# Minibinder variants against a cupin type-1 domain-containing protein

Target, a cupin type-1 domain-containing protein: MAMESITDKDKDIPYGIVDLPQVSTPVRHVEKYWGNMTSIFEDGNFTVKRIFMKAGSQSSLEYHVKKREMYFIESGSLKVGVRIGRGTNKSVFLQKGDIFHIDPGLMHMRIAPEDVVIIEVSSRDDDGDSHIVEDGKKYKHIEVDD

Starting minibinder: QDDDDDLWRDLDGLSPRARRFLRQLRQFFYRFLDENDGEDSEEAREFNRSFRRVFRAVLRYLLRHDGDDDDDFFFALR

Structure prediction before any mutation:
């Protein structure tokens, strides 16, 4: 690194600028009926969020046209309700440490059987790229067994 | 390439699950490169810079939080 020098490590001038200034984004925290979301990082291409959902809660069933998402389960567990084919409801269960990728077009919702913390990495958010299929405050996700 | 390899060298102190998350994050990024035809352009270069910023933000988060319920971060691997 051209900006890191021997003066920074050993006998550096303690008050000199030795690295580029860091730009930090303020943490955004949004309360929701199912829990909350805290932005860890945002730029023009990606968003990283910490999502907390309280036990017994759920989000809406939705899909995105362009947005791609990746979930990492930091603690607890998550049921991801999905709708495929001609309206067939399925579920995927995720435990701590599990990773789930959500491609554009996949109808999905989060269902929290217990308190859960999710790290979501997603591509650029656009207004209007979230298409609500079922309102999470009313909808019950009923699966069809395979 | 060599720059991507440098990002991965300093992961020895992370838990196995944190390392797996960061590797999956790289795969998530590469899906965008494939979808964008991999052309050398300013958009492609900006995506690469964004990935590096995302990676560092996630790494910083994991270093602060992965140790609360589990000491893997601070004792290397179990």
């Amino acid at each position: 690194m051209a900006m890191e020098s021997i003066t920074d490590k050993d006998k550096d001038i303690p008050y000199g600028i030795v690295d580029l200034p860091q730009v930090s984004t303020p943490v955004r925290h949004v309360e929701k009926y199912w829990g909350n979301m805290t932005s860890i990082f945002e730029d023009g291409n990606f968003t990283v969020k910490r999502i907390f959902m309280k036990a017994g809660s759920q989000s809406s069933l939705e899909y995105h046209v362009k947005k791609r998402e990746m979930y990492f389960i930091e603690s607890g567990s998550l049921k991801v309700g999905v709708r495929i084919g001609r309206g067939t409801n399925k579920s995927v269960f995720l435990q701590k440490g599990d990773i789930f990728h959500i491609d554009p077009g996949l109808m999905h919702m989060r269902i929290a059987p217990e308190d859960v913390v999710i790290i979501e990495v997603s591509s650029r958010d656009d207004d209007g790229d979230s298409h609500i299929v079922e309102d999470g405050k009313k909808y019950k996700h009923i699966e069809v067994d395979d | 390439q060599d720059d991507d390899d440098d990002l991965w060298r300093d992961l020895d102190g992370l838990s196995p699950r944190a390392r797996r998350f960061l590797r999956q994050l790289r795969q998530f990024f590469y899906r965008f490169l494939d979808e964008n035809d991999g052309e050398d352009s300013e958009e492609a270069r900006e995506f690469n810079r964004s990935f590096r910023r995302v990676f560092r933000a996630v790494l910083r988060y994991l270093l602060r939080h992965d140790g609360d319920d589990d000491d893997d971060f601070f004792f290397a691997l179990r």

All structures and binding effects described here are computed predictions, and none is an experimental measurement.

## Helix 3 of the binder

The first variant carries Y61F. Binder Tyr61 rests against target Ile40, Arg50, Glu74 and Ile119, and forms hydrogen bonds with Arg50 and Glu74. The mutation is predicted to be severely damaging, and the starting design remains the parent sequence. The variant cannot be placed on the target with confidence. Since phenylalanine lacks only the hydroxyl, the bonds from that group to the charged pair probably help anchor the helix.

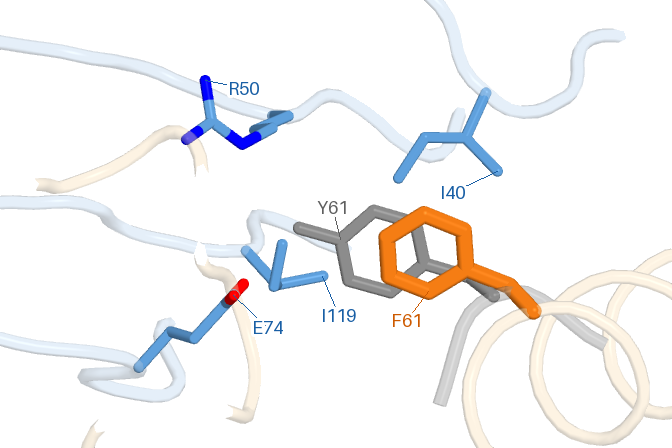
Y61F laid onto the parent's pose, with the old side chain in gray, the new one in orange, and target Ile40, Arg50, Glu74 and Ile119 in blue. Here and below, any dashes link polar atoms that lie close in one sampled model; some don't hold up in repeat predictions, and the text doesn't count them.

One turn further along, H65Y replaces a binder histidine that only grazes target Glu74. This is expected to hurt binding, so it is dropped. Tyr65 finds no lasting contact and the binder shifts, with its Arg31 now lying against target Arg68. The larger ring may fit poorly here, although so faint an original contact explains little.

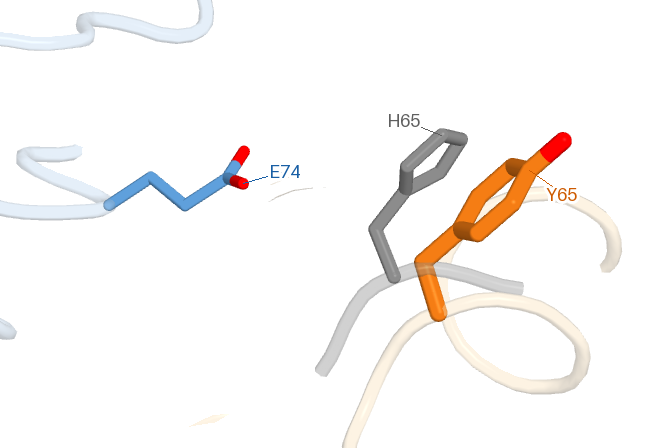
H65Y beside target Glu74.

V54A shortens a binder side chain that sits against target Phe41 and Phe46. The variant is predicted to strengthen binding and becomes the parent sequence. Ala54 keeps the contact with Phe41 and gives up the one with Phe46. A lone methyl group may let the helix settle more comfortably against these rings than branched valine does, so a lost contact need not be a cost.

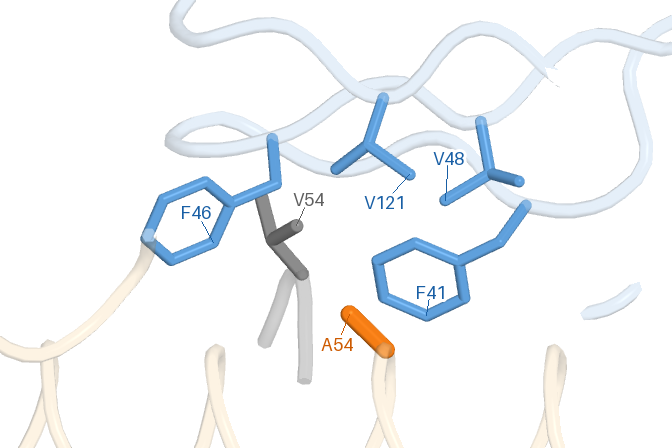
V54A with target Phe41, Phe46, Val48 and Val121.

Binder Phe47, mutated in F47M, lies on target Asn45 and Phe46. Methionine is expected to enhance affinity and is carried forward alongside Ala54. It touches the same residues, while on helix 2 of the binder, Phe21 gains contact with target Ile99 and Leu25 with target Met70. Replacing a rigid ring with a slimmer nonpolar chain plausibly improves the seating of both helices.

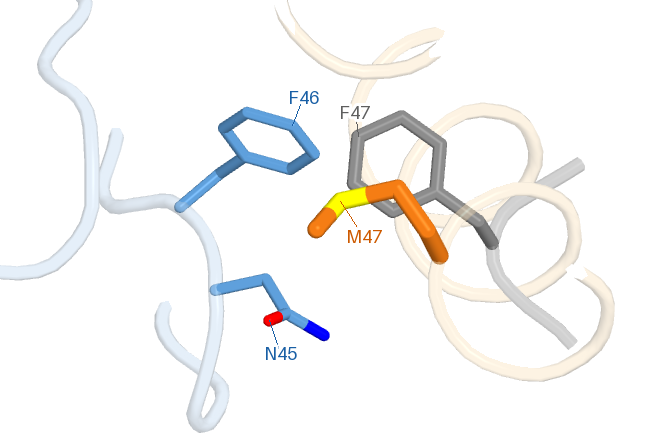
F47M next to target Asn45 and Phe46.

V58Q puts a polar amide in place of binder Val58, which contacts target Val48. A large loss of affinity is predicted, and the parent sequence is kept. No reliable bound arrangement emerges for this variant. The likely difficulty is that glutamine must shed water to enter a nonpolar site, where a valine side chain offers no hydrogen bonds in return.

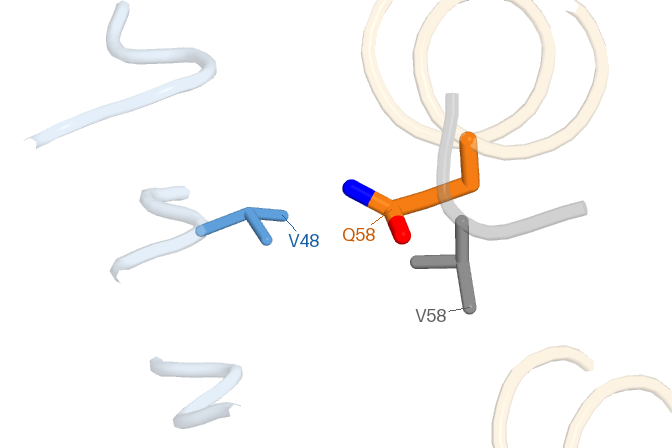
V58Q near target Val48.

## The binder's tail and the faces of helices 2 and 3

F75A removes the ring of Phe75, a residue in the binder's tail loop that just brushes target Lys96. The mutation is predicted to be tolerated, without benefit, and is not adopted. Ala75 has no persistent partner on the target, and the ring seems to have contributed little.

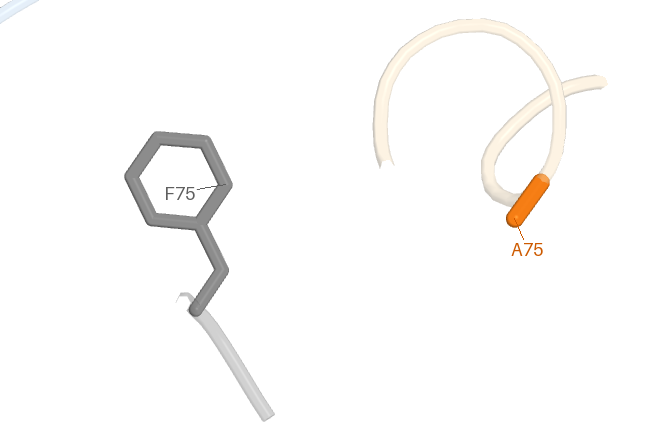
F75A, with the parent binder laid onto the variant's pose and no target residue near enough to draw.

In A54F, a phenyl ring replaces the methyl group of binder Ala54, which touches target Phe41. This is expected to reduce affinity sharply, and alanine stays. Phe54 reaches target Phe46, Thr47, Val48 and Val121, but the binder moves. Its Phe28 and Arg31 pick up contacts, while Arg17, Phe21 and Leu25 lose theirs with target Gly97, Ile99 and Met70, respectively. Alanine ranks above valine and far above phenylalanine, which suggests a tight space where bulk displaces the rest of the interface.

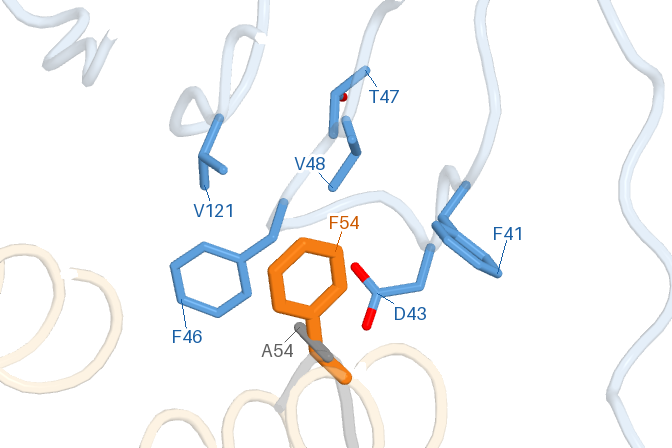
A54F with target Phe41, Asp43, Phe46, Thr47, Val48 and Val121, the parent binder laid onto the variant's pose.

On helix 2, F21L alters binder Phe21, whose ring lies among target Met70, Phe72, Ile99, Ile119 and Val121. The variant is predicted to weaken binding and is set aside. Leu21 retains only Phe72 and Ile99. The binder repositions, gaining contacts from Phe28 to target His101 and from Phe51 to target Phe46, but losing that of Arg17 with target Gly97. Leucine is apparently too small to span this broad hydrophobic patch.

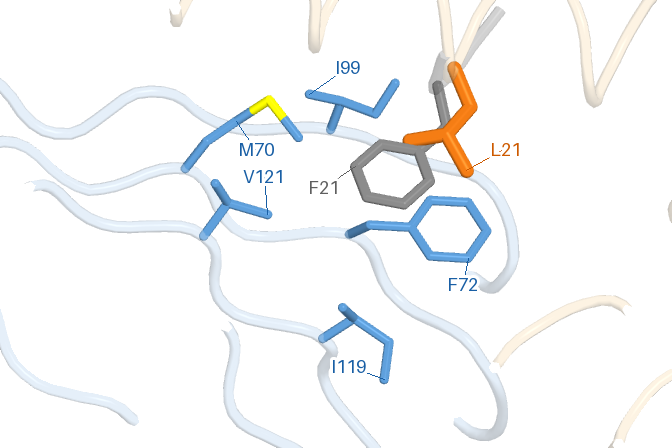
F21L among target Met70, Phe72, Ile99, Ile119 and Val121.

A57I enlarges binder Ala57, another helix 3 neighbor of target Phe41. Isoleucine is expected to hurt binding, so the parent sequence stands. Ile57 adds a contact with target Ile40 and binder Phe28 reaches target His101, but in the altered pose binder Tyr61 no longer rests against target Arg50, and binder Phe29 leaves target Val121. As at position 54, extra bulk may push the helix out of its preferred seat.

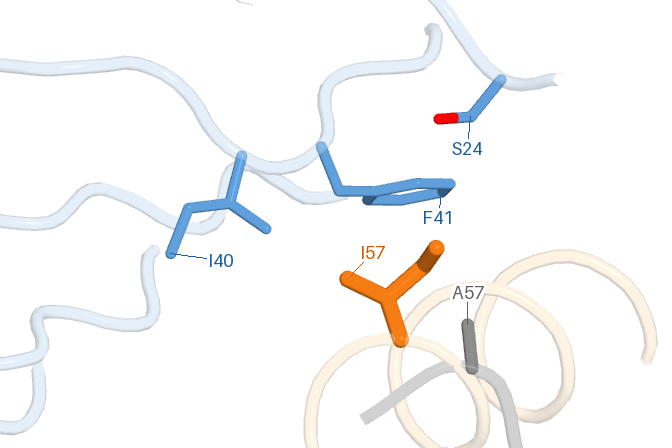
A57I with target Ser24, Ile40 and Phe41, the parent binder laid onto the variant's pose.

F21Y adds a hydroxyl to the binder ring that spans target Met70, Phe72, Ile99, Ile119 and Val121. The predicted effect is damaging, and Phe21 is retained. Tyr21 holds on to Met70, Phe72 and Ile99, and the binder shifts so that its Ala54 meets target Phe46. Both leucine and tyrosine lose Ile119 and Val121, suggesting that reaching them takes a side chain that is both large and nonpolar at its tip.

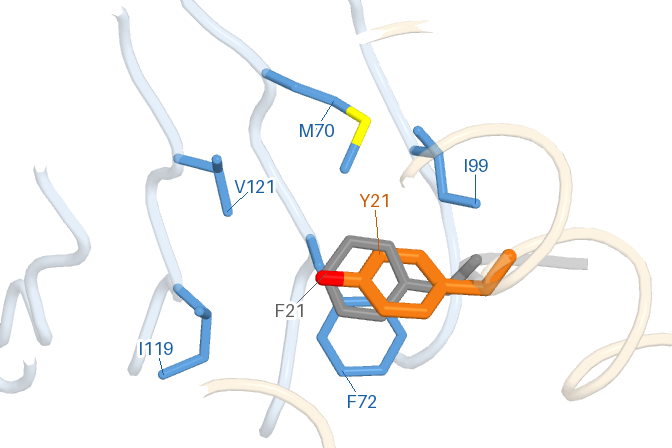
F21Y with target Met70, Phe72, Ile99, Ile119 and Val121, the parent binder laid onto the variant's pose.

Back in the tail, D71N neutralizes binder Asp71, which has only a glancing contact with target Lys96. Little change in affinity is expected, and the mutation is not kept. Asn71 makes no consistent contact, and binder Phe29 loses touch with target Val121. Any attraction between the aspartate and the lysine appears to matter little, as is common for exposed charges on a loop.

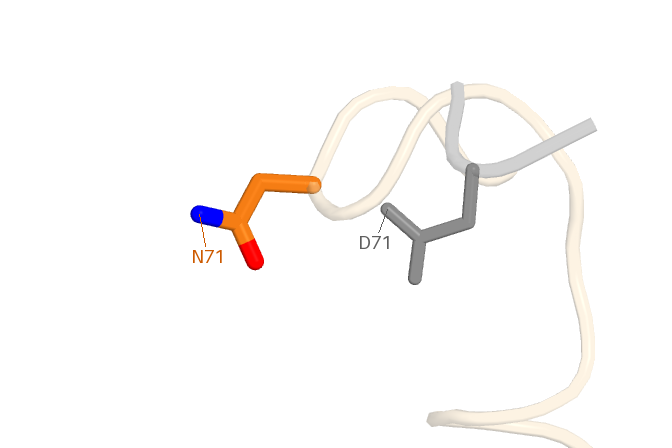
D71N, with the parent binder laid onto the variant's pose and no target residue within drawing range.

S50Y changes binder Ser50 on helix 3, which hydrogen bonds to target Asp43 and Asn45 and nestles against Asn45 and Phe46. Binding is predicted to weaken greatly, so serine remains. The modelled complex is too uncertain to assign new contacts. Tyrosine also has a hydroxyl, but carries it much farther from the backbone, so it probably forfeits serine's bonds while crowding the target loop.

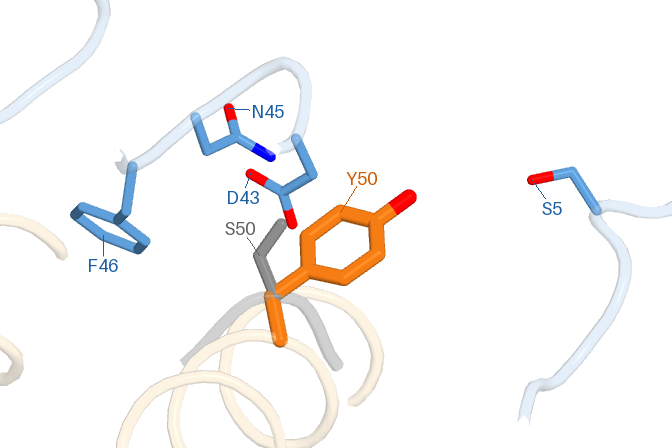
S50Y laid onto the parent's pose, with target Ser5, Asp43, Asn45 and Phe46.

F75Y gives a hydroxyl to the binder tail residue that skims target Lys96. It is predicted to be neutral, leaving the parent sequence as it is. Tyr75 forms no stable contact with the target. With alanine, phenylalanine and tyrosine all comparable, this position seems to lie outside the working interface.

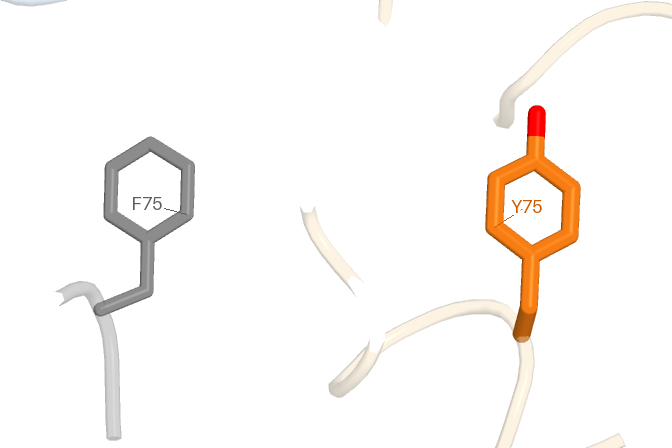
F75Y, with the parent binder laid onto the variant's pose and no target residue close enough to show.

## Around target Phe46

M47L exchanges binder Met47, in contact with target Asn45 and Phe46, for a branched residue of similar size. The exchange is predicted to be tolerated with no clear gain, and methionine is kept. Leu47 touches the same residues despite a change in pose. The site appears to accept either medium-sized nonpolar chain in preference to the original aromatic ring.

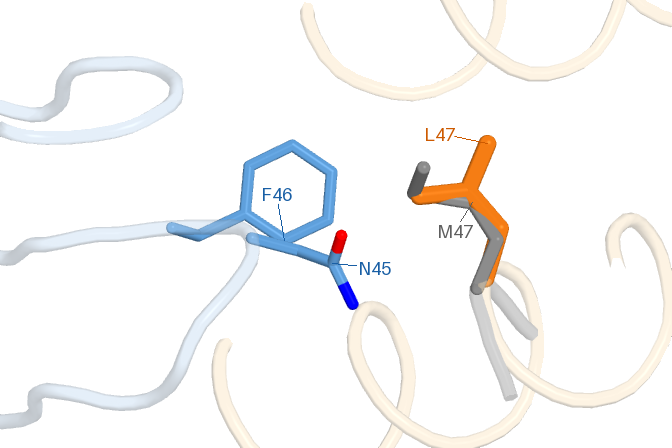
M47L beside target Asn45 and Phe46.

F32V trims binder Phe32 on helix 2, which leans on target Phe46, Arg68 and Ser123. This mutation is predicted to be advantageous and joins Met47 and Ala54 in the parent sequence. Val32 keeps Phe46 and Ser123 but no longer reaches Arg68. Binder Arg31 now lies against Arg68 and loses its salt bridge to target Asp103. These changes do not obviously account for the gain, though a smaller side chain may ease crowding around Phe46.

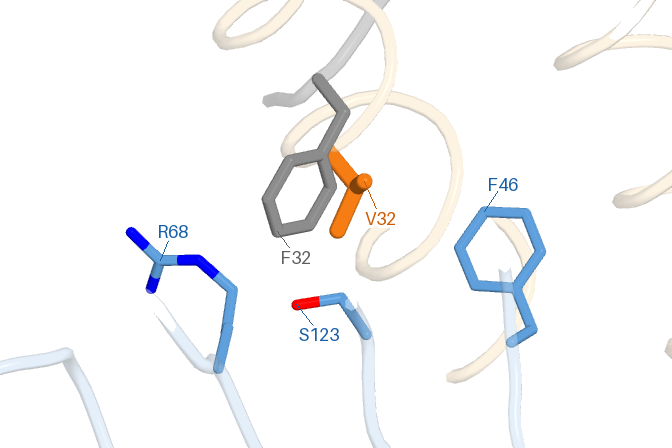
F32V with target Phe46, Arg68 and Ser123.

One turn earlier, F29L replaces the binder ring that touches target Phe46 and Val121. Affinity is expected to stay about the same, and the variant is not taken forward. Leu29 contacts only Phe46, which binder Ala54 now touches as well. Nonpolar cover of Phe46 may be sufficient here, with or without an aromatic ring.

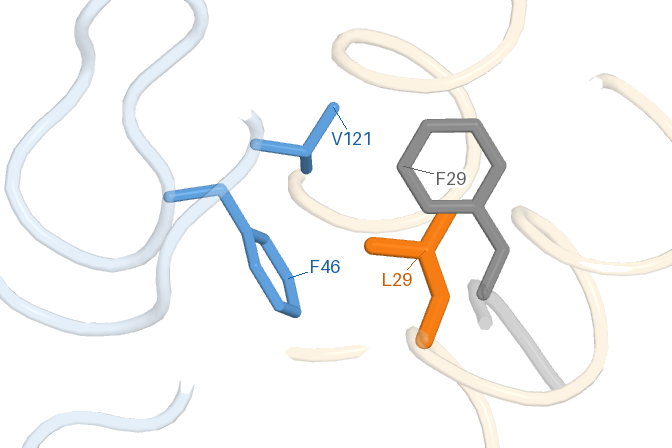
F29L near target Phe46 and Val121.

## The patch around target Val121 and the binder's C-terminus

V58L lengthens the binder side chain that meets target Val48. The mutation is predicted to be tolerated but no better, so Val58 stays. Leu58 makes only light contact with target Val48, Ile119 and Val121. Set against the heavy predicted cost of glutamine, this suggests that nonpolar character matters more than exact shape at position 58.

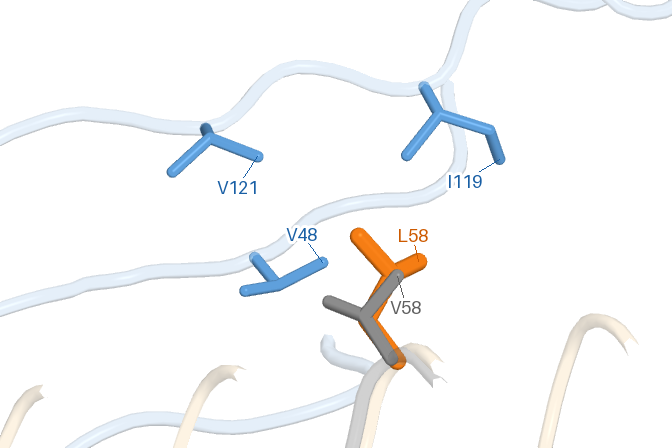
V58L with target Val48, Ile119 and Val121, the parent binder laid onto the variant's pose.

L25V shortens binder Leu25, which lies against target Met70 and Val121. It is expected neither to help nor to hurt, and is not retained. Val25 keeps only Met70, while binder Ala54 gains target Phe46 and binder Asp69 forms a salt bridge with target Lys96. Either these additions offset the lost contact, or that contact was worth little.

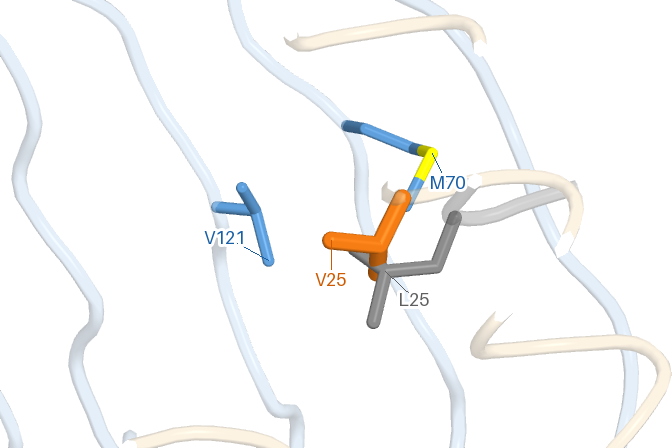
L25V beside target Met70 and Val121.

R78M removes the side-chain charge from binder Arg78, a terminal residue with no regular contact with the target. No appreciable effect on binding is predicted, and the parent sequence is unchanged. Met78 likewise finds no partner, and the loss of a contact between binder Arg20 and target Ile99 has no evident cost. The tail again appears to contribute little.

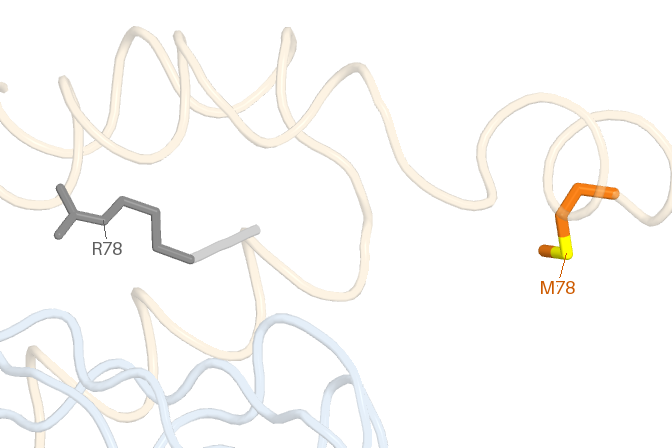
R78M, with the parent binder laid onto the variant's pose and no target residue near enough to appear.

## The interface as a whole

The best design carries F32V, F47M and V54A. It has a confidently modelled interface and is predicted to bind far more strongly than the starting design.

Its sequence is: QDDDDDLWRDLDGLSPRARRFLRQLRQFFYRVLDENDGEDSEEAREMNRSFRRAFRAVLRYLLRHDGDDDDDFFFALR

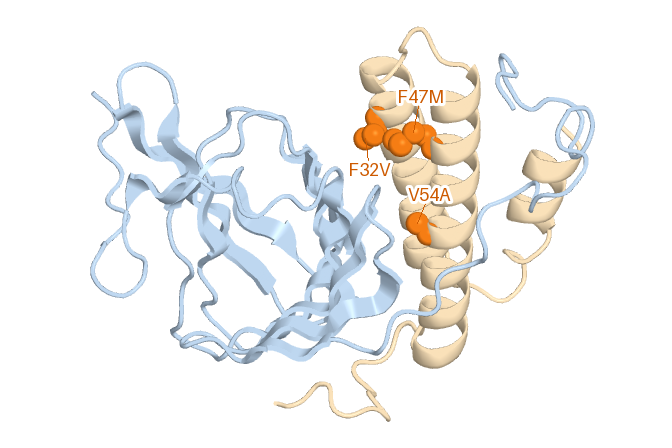
The final complex, with the target in pale blue, the binder in pale orange and the side chains that differ from the start as orange spheres.

The predictions favor two helices laid across the target's hydrophobic strands, with polar anchors at the edges. On binder helix 2, position 21 is best served by phenylalanine, which spans target Met70, Phe72, Ile99, Ile119 and Val121, while positions 25 and 29 accept somewhat smaller nonpolar residues. Binder Phe28 covers the target surface around Met70, His101 and Val121, Gln24 hydrogen bonds to target His101, and Glu35 pairs with target Arg68, although none of these binder positions was varied.

On binder helix 3, the predictions favor tyrosine at 61 for its hydrogen bonds to target Arg50 and Glu74, serine at 50 beside target Asp43, and valine or leucine at 58 over target Val48. Around target Phe41 and Phe46, modest side chains are preferred, with alanine at binder positions 54 and 57, methionine or leucine at 47, and valine at 32 on helix 2. Each retained mutation makes a side chain in this region smaller.

The changes to avoid, on these predictions, are added bulk at binder positions 50, 54, 57 and 65, a polar residue at 58, loss of the Tyr61 hydroxyl, and a smaller or more polar residue at 21. The mutations tried at tail positions 71, 75 and 78 are expected to make little difference.